# Nanobody mutations at the aromatic face of CspD

The cold shock-like protein CspD from Alcanivoracaceae posed a problem of mixed chemistry. Its strands displayed exposed aromatic rings, bordered by loops carrying both positive and negative charges. A binder had to cover the rings while accommodating the polar groups around them.

Target sequence: MATGTVKWFNNAKGYGFVRPDEGGDDLFVHYSYIQEKGYKTLYTGQSVEYELLEASKGYHAVNLKPGAVPTTRRHRTGRRREREKSALST

Starting nanobody (VHH): EVQLVESGGGLVQPGGSLTLSCAASGSISGPHVSAWYRQAPGKKRELVAGIFYDGDPDYADSVKGRFTISRDNAKNSVYLQMNSLRAEDTAVYYCAVFPLRDPGNSHWGQGTLVTVSS

Predicted complex (target, then binder):
């Protein structure tokens, strides 16, 4: 089992790329390789597990399993609600 | 069995242009993605551009606006037009095909060398 990080995934086209965590070439992944049922959504920065196959023609990622929701938080919430600020200053 | 043959590599000056071709020697049936990868000296192979079997392209940020991937379904060929070439584009360029119905059966060419040097 290998792990990698989703570089990006295009839901409209159903494919994207993963950078292996341990180093190596960028890996092509397709929506149909995802082993989850229901909603098959990937996020930039999401961890994935996959089987890395060495074929006679190169390496391929198969049986891709989405990992935990991304922890690469760029979502800044530094803006607090004014109500919270007002309550603090009362 | 599909074999991919790249051509069009060579020596070109910075700012120049070059067209790479990838011809498939067998038919590729069903959904697939064709891609160009490159491997610069001392680096890992990185994706450059991809094209869905229906002709919808996508590009790595490092080449967006300079490179254009296209396909000719009648000739079962894929092309990479490279413009505004820079020394950092020097690499062995590989053509690859990923059949969607057969995971693990990707096809790769032997590569074609592109050298950008004055």
């Amino acid at each position: 089992m290998a792990t990698g990080t989703v570089k990006w995934f295009n839901n409209a086209k159903g494919y994207g790329f993963v950078r292996p965590d341990e180093g190596g070439d960028d890996l092509f992944v397709h929506y149909s390789y995802i082993q989850e049922k229901g909603y098959k959504t990937l996020y930039t920065g999401q961890s994935v597990e996959y089987e890395l196959l060495e074929a006679s023609k190169g390496y391929h990622a198969v049986n891709l399993k989405p990992g935990a929701v991304p922890t690469t938080r760029r979502h800044r919430t530094g803006r607090r609600r004014e109500r919270e600020k007002s309550a603090l200053s009362t | 069995e599909v074999q991919l043959v790249e051509s069009g590599g060579g020596l070109v000056q910075p700012g120049g242009s070059l067209t790479l071709s990838c011809a498939a020697s067998g038919s590729i049936s069903g959904p697939h993605v064709s891609a160009w990868y490159r491997q610069a000296p001392g680096k890992k192979r990185e994706l450059v551009a991809g094209i869905f079997y229906d002709g919808d392209p996508d590009y790595a940020d490092s080449v967006k606006g300079r490179f254009t991937i296209s396909r000719d379904n009648a000739k079962n060929s894929v092309y990479l037009q490279m413009n505004s070439l820079r020394a950092e584009d020097t690499a062995v360029y590989y053509c690859a095909v990923f059949p969607l119905r057969d995971p693990g059966n990707s096809h790769w060419g032997q590569g074609t060398l592109v050298t950008v040097s004055s």

All structures and binding outcomes here were computed, not measured. Numbering runs sequentially along each chain rather than by an antibody scheme. Each mutant was built on and compared with the template, the best binder up to that point.

## F52L, D58V, N105D

In CDR2, F52 rested on target Y15 and D58 on target W8, while N105 in CDR3 grazed target K57. In predicted binding, this mutant was a large step backward, and the template stayed. No reliable pose emerged. Losing the ring or the carboxylate may have mattered, but the mutations could not be separated.

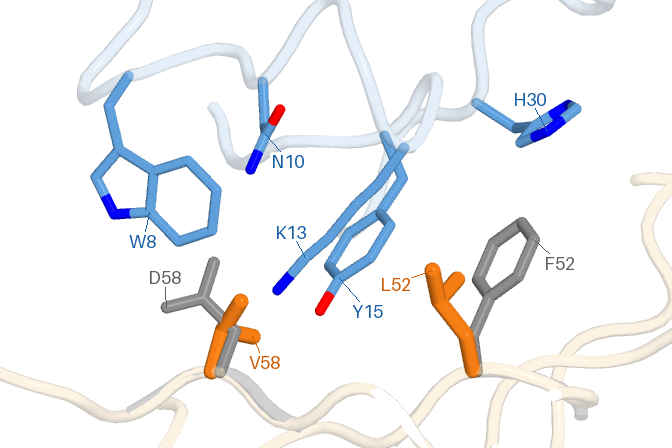
D58V and F52L overlaid on the template's pose near target W8 and Y15, with old side chains gray, new ones orange and target residues blue. Only one of the repeated predictions is pictured each time, with dashes for its possible hydrogen bonds; only those that persist from model to model count as bonds in the text.

## F98S, L100F, G104N

In CDR3, F98 and L100 shared target F28, L100 also met target H30, and the G104 backbone hydrogen-bonded to target H60. Set against the template, the mutant's computed binding was far inferior, and it was dropped. It could not be placed confidently; serine at 98 plausibly left aromatic surface uncovered.

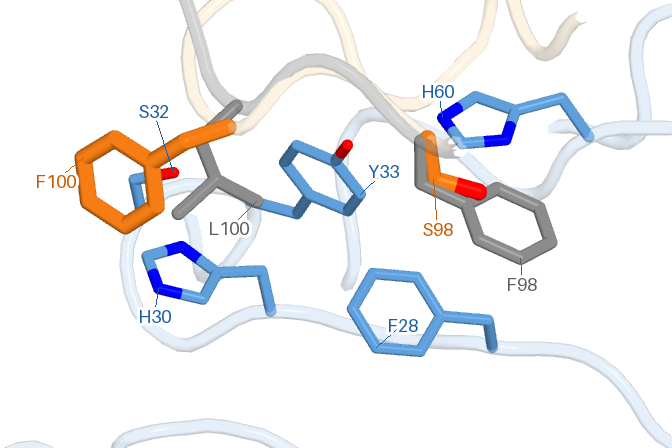
L100F and F98S overlaid on the template's pose near target F28 and H30.

## D58Y

D58 lay against target W8. With tyrosine there, the modelled complex seemed more loosely bound, so aspartate remained. The pose was uncertain, but this lone mutation suggested that the position suited a small acid better than a bulky ring, despite the neighbouring tryptophan.

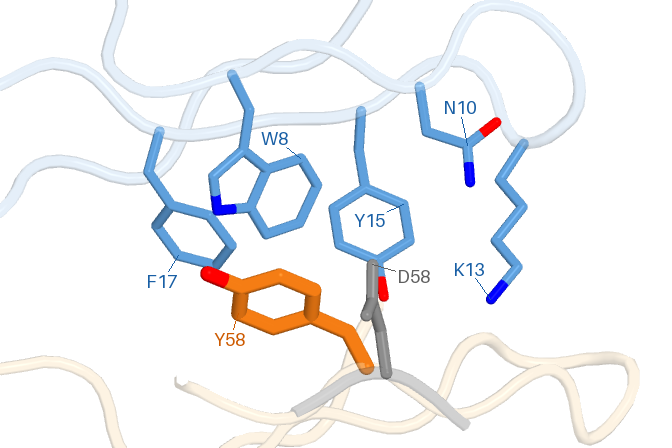
D58Y overlaid on the template's pose near target W8 and N10.

## Y53S, F98Y, S106D

Y53 had no lasting partner, F98 touched target F28, and S106 brushed target K57 and H60. Incorporating these mutations was predicted to boost affinity, and the mutant became the template.

Y98 spanned target F17 and F28. D106 hydrogen-bonded to target H60 and, through its backbone, to target S56, while S53 stayed unengaged. These additions probably outweighed the loss of P103's contact with target Y33 and G104's bond to target H60.

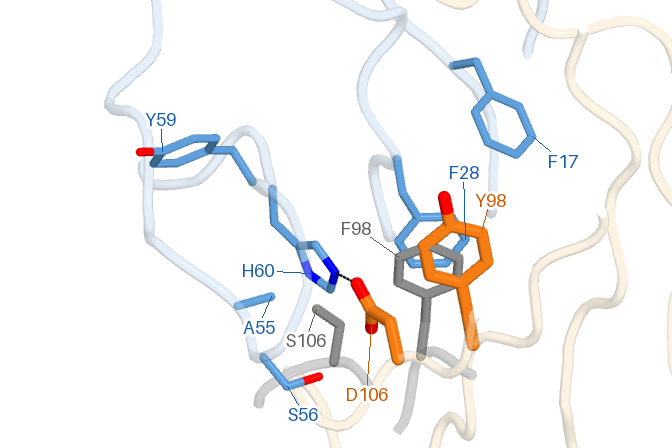
S106D and F98Y with target F17, F28, S56 and H60.

## V33A, D54Y, D58G

V33 in CDR1 touched target Y15 and F28, D54 formed a salt bridge with target K13, and D58 met target W8 while hydrogen-bonding to target N10. The prediction was a much worse binder, which was discarded. No dependable pose resulted, perhaps because nonpolar packing and two acids were removed together.

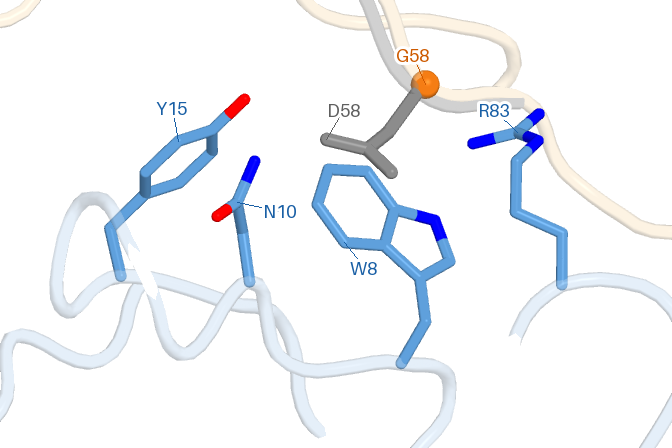
D58G overlaid on the template's pose near target W8 and N10.

## Y98F, P99I, N105S

Y98 covered target F17 and F28, P99 had no steady partner, and N105 skimmed target S56. For expected binding, the mutant was a step backward and was not kept. F98 retained both rings, and neither I99 nor S105 engaged the target. The contacts did not explain the decline.

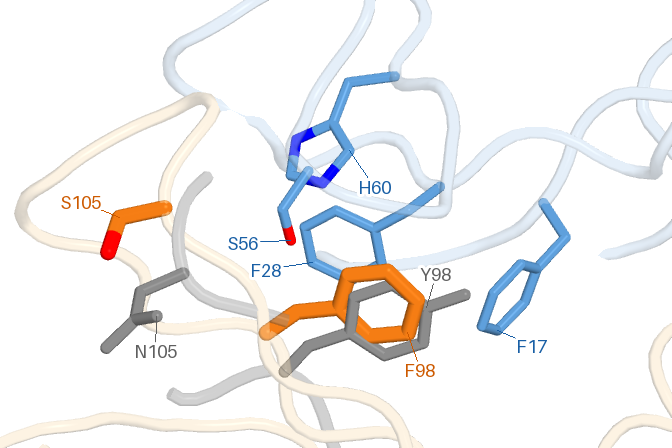
Y98F and N105S with target F17, F28 and S56.

## H32Y, Y98H, N105S

H32 lacked a stable contact, Y98 lay across target F17 and F28, and N105 grazed target S56. Compared with the template, predicted binding was inferior, so nothing carried forward. H98 reached only target F28, Y32 and S105 found no partners, and D106 lost its backbone bond to target S56. The smaller, more polar ring at 98 probably covered the aromatic pair less well.

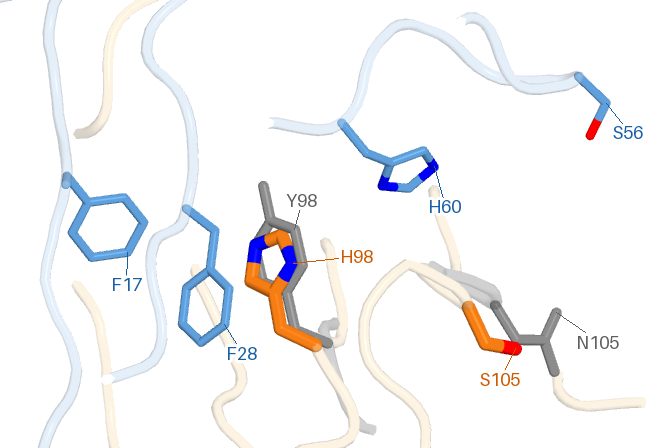
Y98H and N105S with target F17, F28 and S56.

## Y98F, L100Y, D106Q

Y98 contacted target F17 and F28, L100 met target F28 and H30, and D106 bonded to target S56 and H60. With these mutations, the modelled complex seemed about as tightly bound, and the template stood.

F98 kept both rings. Y100 made hydrogen bonds with target K13 and H30, whereas Q106 merely leaned on target K57 and G58. Gains at 100 may have offset losses at 106.

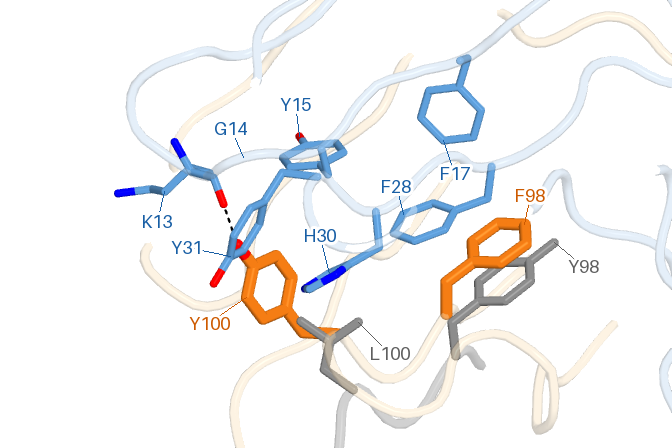
L100Y and Y98F with target K13, F17, F28 and H30.

## G50V, I51M, Y59L

These CDR2 residues made only glancing contacts: G50 with target W8 and Y15, I51 with target Y15, and Y59 with target W8. Incorporating the mutations was predicted to reduce affinity sharply, and they were dropped. No trustworthy pose was available, so crowding by the branched V50 remained a conjecture.

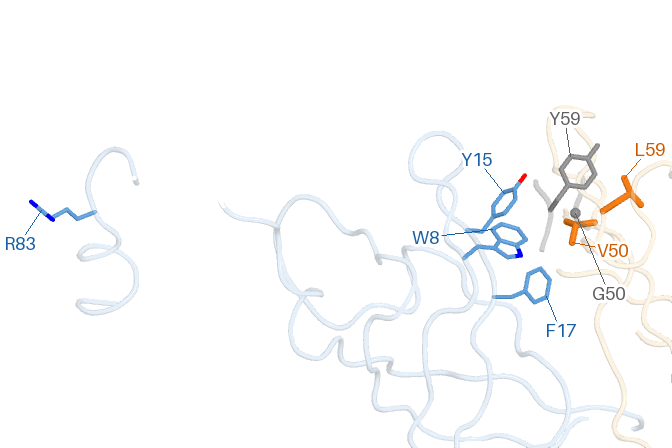
G50V and Y59L with target W8, Y15 and F17.

## G50A, D58E, G104E

G50 skimmed target W8 and Y15, D58 engaged target W8 and N10, and the G104 backbone bonded to target S56. The computed result was a much better binder, which became the template.

A50 nestled against target W8 and F17, E58 preserved the aspartate's contacts, and E104 reached target L53. D56 gained a salt bridge with target K13, although V33 and L100 left target F28. Side chains replacing the two glycines probably filled empty space, but no single mutation could be credited.

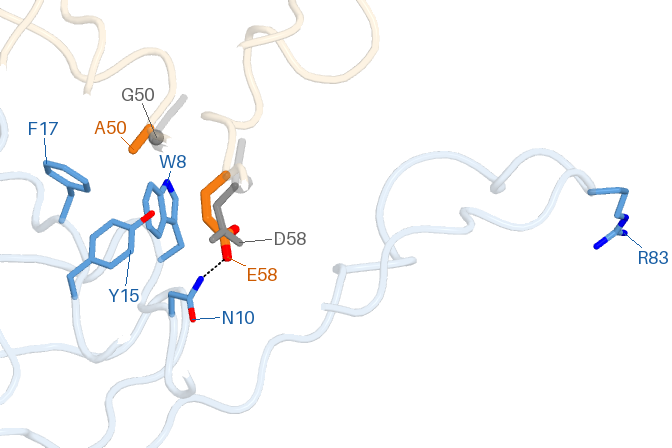
D58E and G50A with target W8, N10 and F17.

## A50G, D56S, E58N

A50 touched target W8 and F17, D56 paired with target K13, and E58 lay on target W8; both acids hydrogen-bonded to target N10. In predicted binding, the mutant fell far behind the template, which was retained. G50 and S56 made only faint contacts, and N58 kept only target W8. Losing the methyl group and the polar network together was the likely cost.

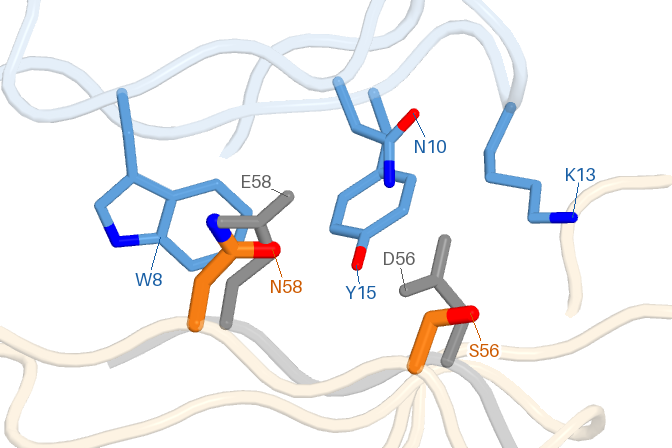
E58N and D56S with target W8, N10 and K13.

## F52P, Y59F, D106P

F52 rested on target K13 and Y15, Y59 brushed target W8, and D106 hydrogen-bonded to the backbone of target S56 and G58. Against the template, computed binding was inferior, and the mutant was set aside.

P52 and F59 kept the same partners, but P106 only touched target K57, and D56 lost its bond to target N10. Proline's inability to replace the aspartate's hydrogen bonds may have contributed.

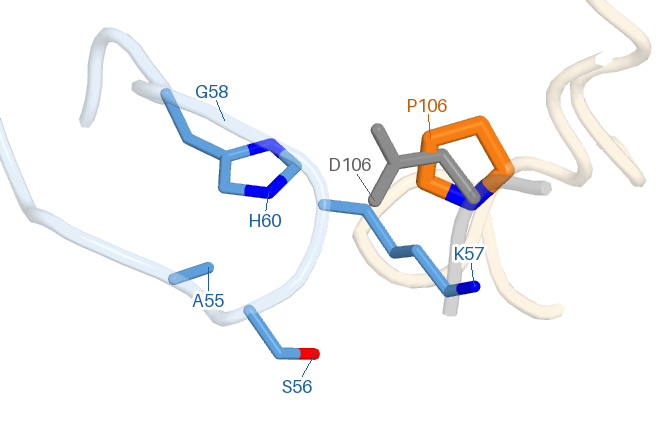
D106P with target S56, K57 and G58.

## A50V, I51Y, D56E

A50 sat against target W8 and F17, I51 grazed target Y15, and D56 bonded to target N10 and K13. With these mutations, the modelled complex seemed far more loosely bound, leaving the template unchanged.

V50 added target Y15, yet Y51 had no steady partner, E56 scarcely reached target K13, and both E56 and E58 lacked bonds to target N10. Extra bulk may have pushed the polar groups out of alignment.

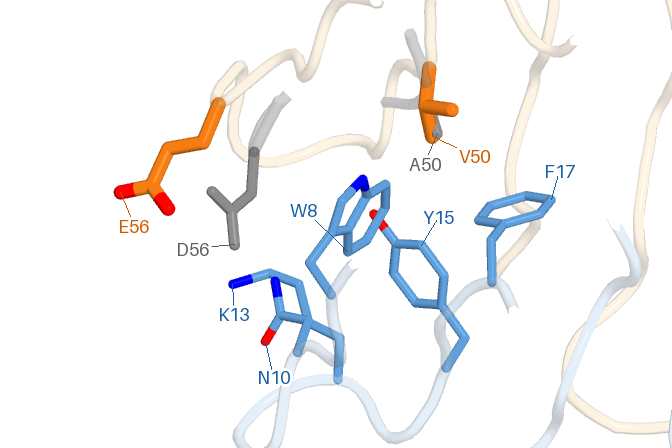
A50V and D56E with target W8, N10, K13 and Y15.

## E104L

E104 lay against target L53. Leucine gave a better predicted binder, which became the template. L104 kept that contact and added target A55 and H60. Since nothing else was mutated, the gain belonged to this position, probably because a nonpolar side chain could enter the patch without the cost of burying a charge.

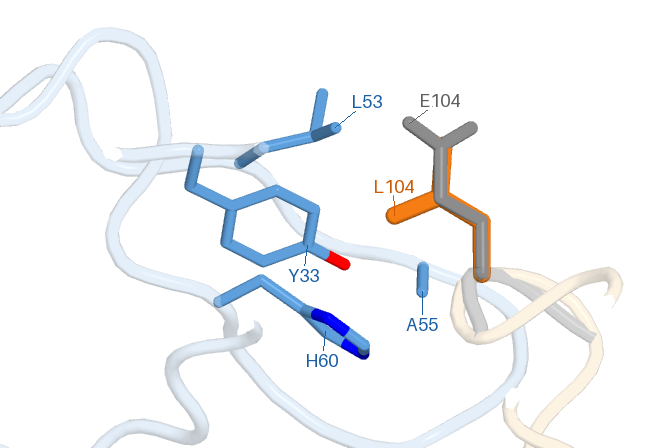
E104L with target L53, A55 and H60.

## Y59R, P103A, L104D

Y59 skimmed target W8, P103 touched target H30, and L104 covered target L53, A55 and H60. For expected binding, this was a large step backward, and the template stayed.

R59 and A103 made only marginal contacts, D104 had no lasting ones, and D56 lost its salt bridge to target K13. A short, charged residue at 104 likely suited the nonpolar patch poorly, though the other mutations may have contributed.

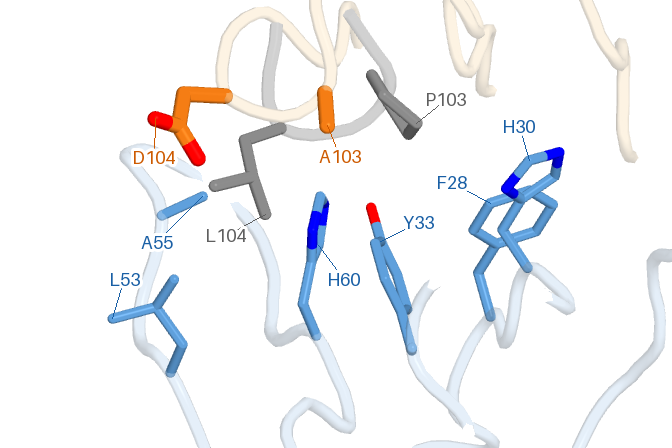
L104D and P103A with target H30, L53, A55 and H60.

## A50G, E58D, Y98H

A50 met target W8 and F17, E58 engaged target W8 and N10, and Y98 touched target F17, F28 and H60. Beside the template, the mutant's predicted binding was far inferior, and it was discarded. D58 preserved the glutamate's contacts, but G50 only brushed target W8 and H98 held only target F28. Reduced cover over the aromatic strands seemed the likeliest cause.

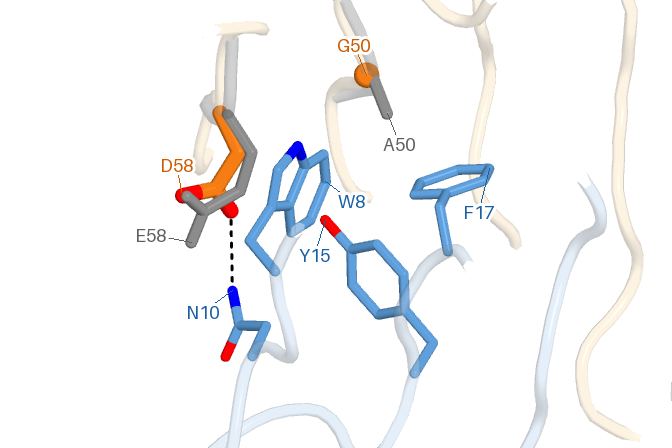
E58D and A50G with target W8, N10 and F17.

## A35V, E58R, D106Y

A35 grazed target F17, E58 contacted target W8 and N10, and D106 bonded to target S56 and G58. With these mutations, the modelled complex seemed much more loosely bound, and none was kept.

V35 pressed on target F17, R58 on target W8, and Y106 on target A55 and H60, while L104 lost target A55. The new packing apparently could not repay the hydrogen bonds lost with both acids.

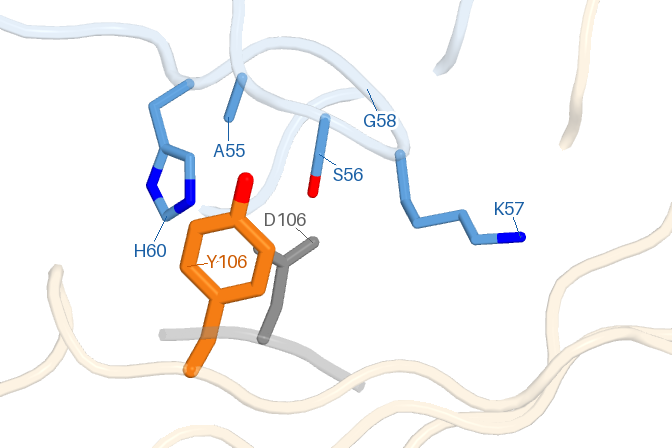
D106Y with target A55, S56, G58 and H60.

## The final template and what the predictions favored

The best design carried G50A, Y53S, D58E, F98Y, G104L and S106D. It had a confidently modelled interface and was predicted to bind far better than the start.

Final sequence: EVQLVESGGGLVQPGGSLTLSCAASGSISGPHVSAWYRQAPGKKRELVAAIFSDGDPEYADSVKGRFTISRDNAKNSVYLQMNSLRAEDTAVYYCAVYPLRDPLNDHWGQGTLVTVSS

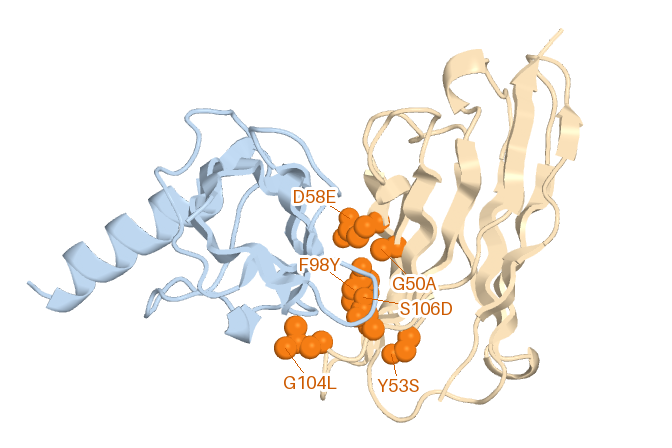
The whole final complex, with the target pale blue, the binder pale orange and side chains differing from the start as orange spheres.

Over the target's strands, the predictions favored closely fitted packing: alanine at binder position 50 against target W8 and F17, tyrosine at 98 across target F17, F28 and H60, and leucine at 104 on target L53, A55 and H60. Of these, only the leucine was tested alone. Binder V33 and F52 covered target Y15, and binder L100 and P103 met target H30.

Around that core, they favored acids: binder D54 and D56 at target K13, binder D56 and E58 at target N10, and binder D106 at the backbone of target S56 and G58. Framework residues Y37, K44, R45 and L47, never mutated, held the target's G24–D26 loop.

The predictions disfavored tyrosine at 58 and, within combined mutants, glycine or valine at 50, histidine or serine at 98, aspartate at 104, and removal of the CDR2 acids. Added packing was generally a poor trade when it came at the expense of the surrounding hydrogen bonds.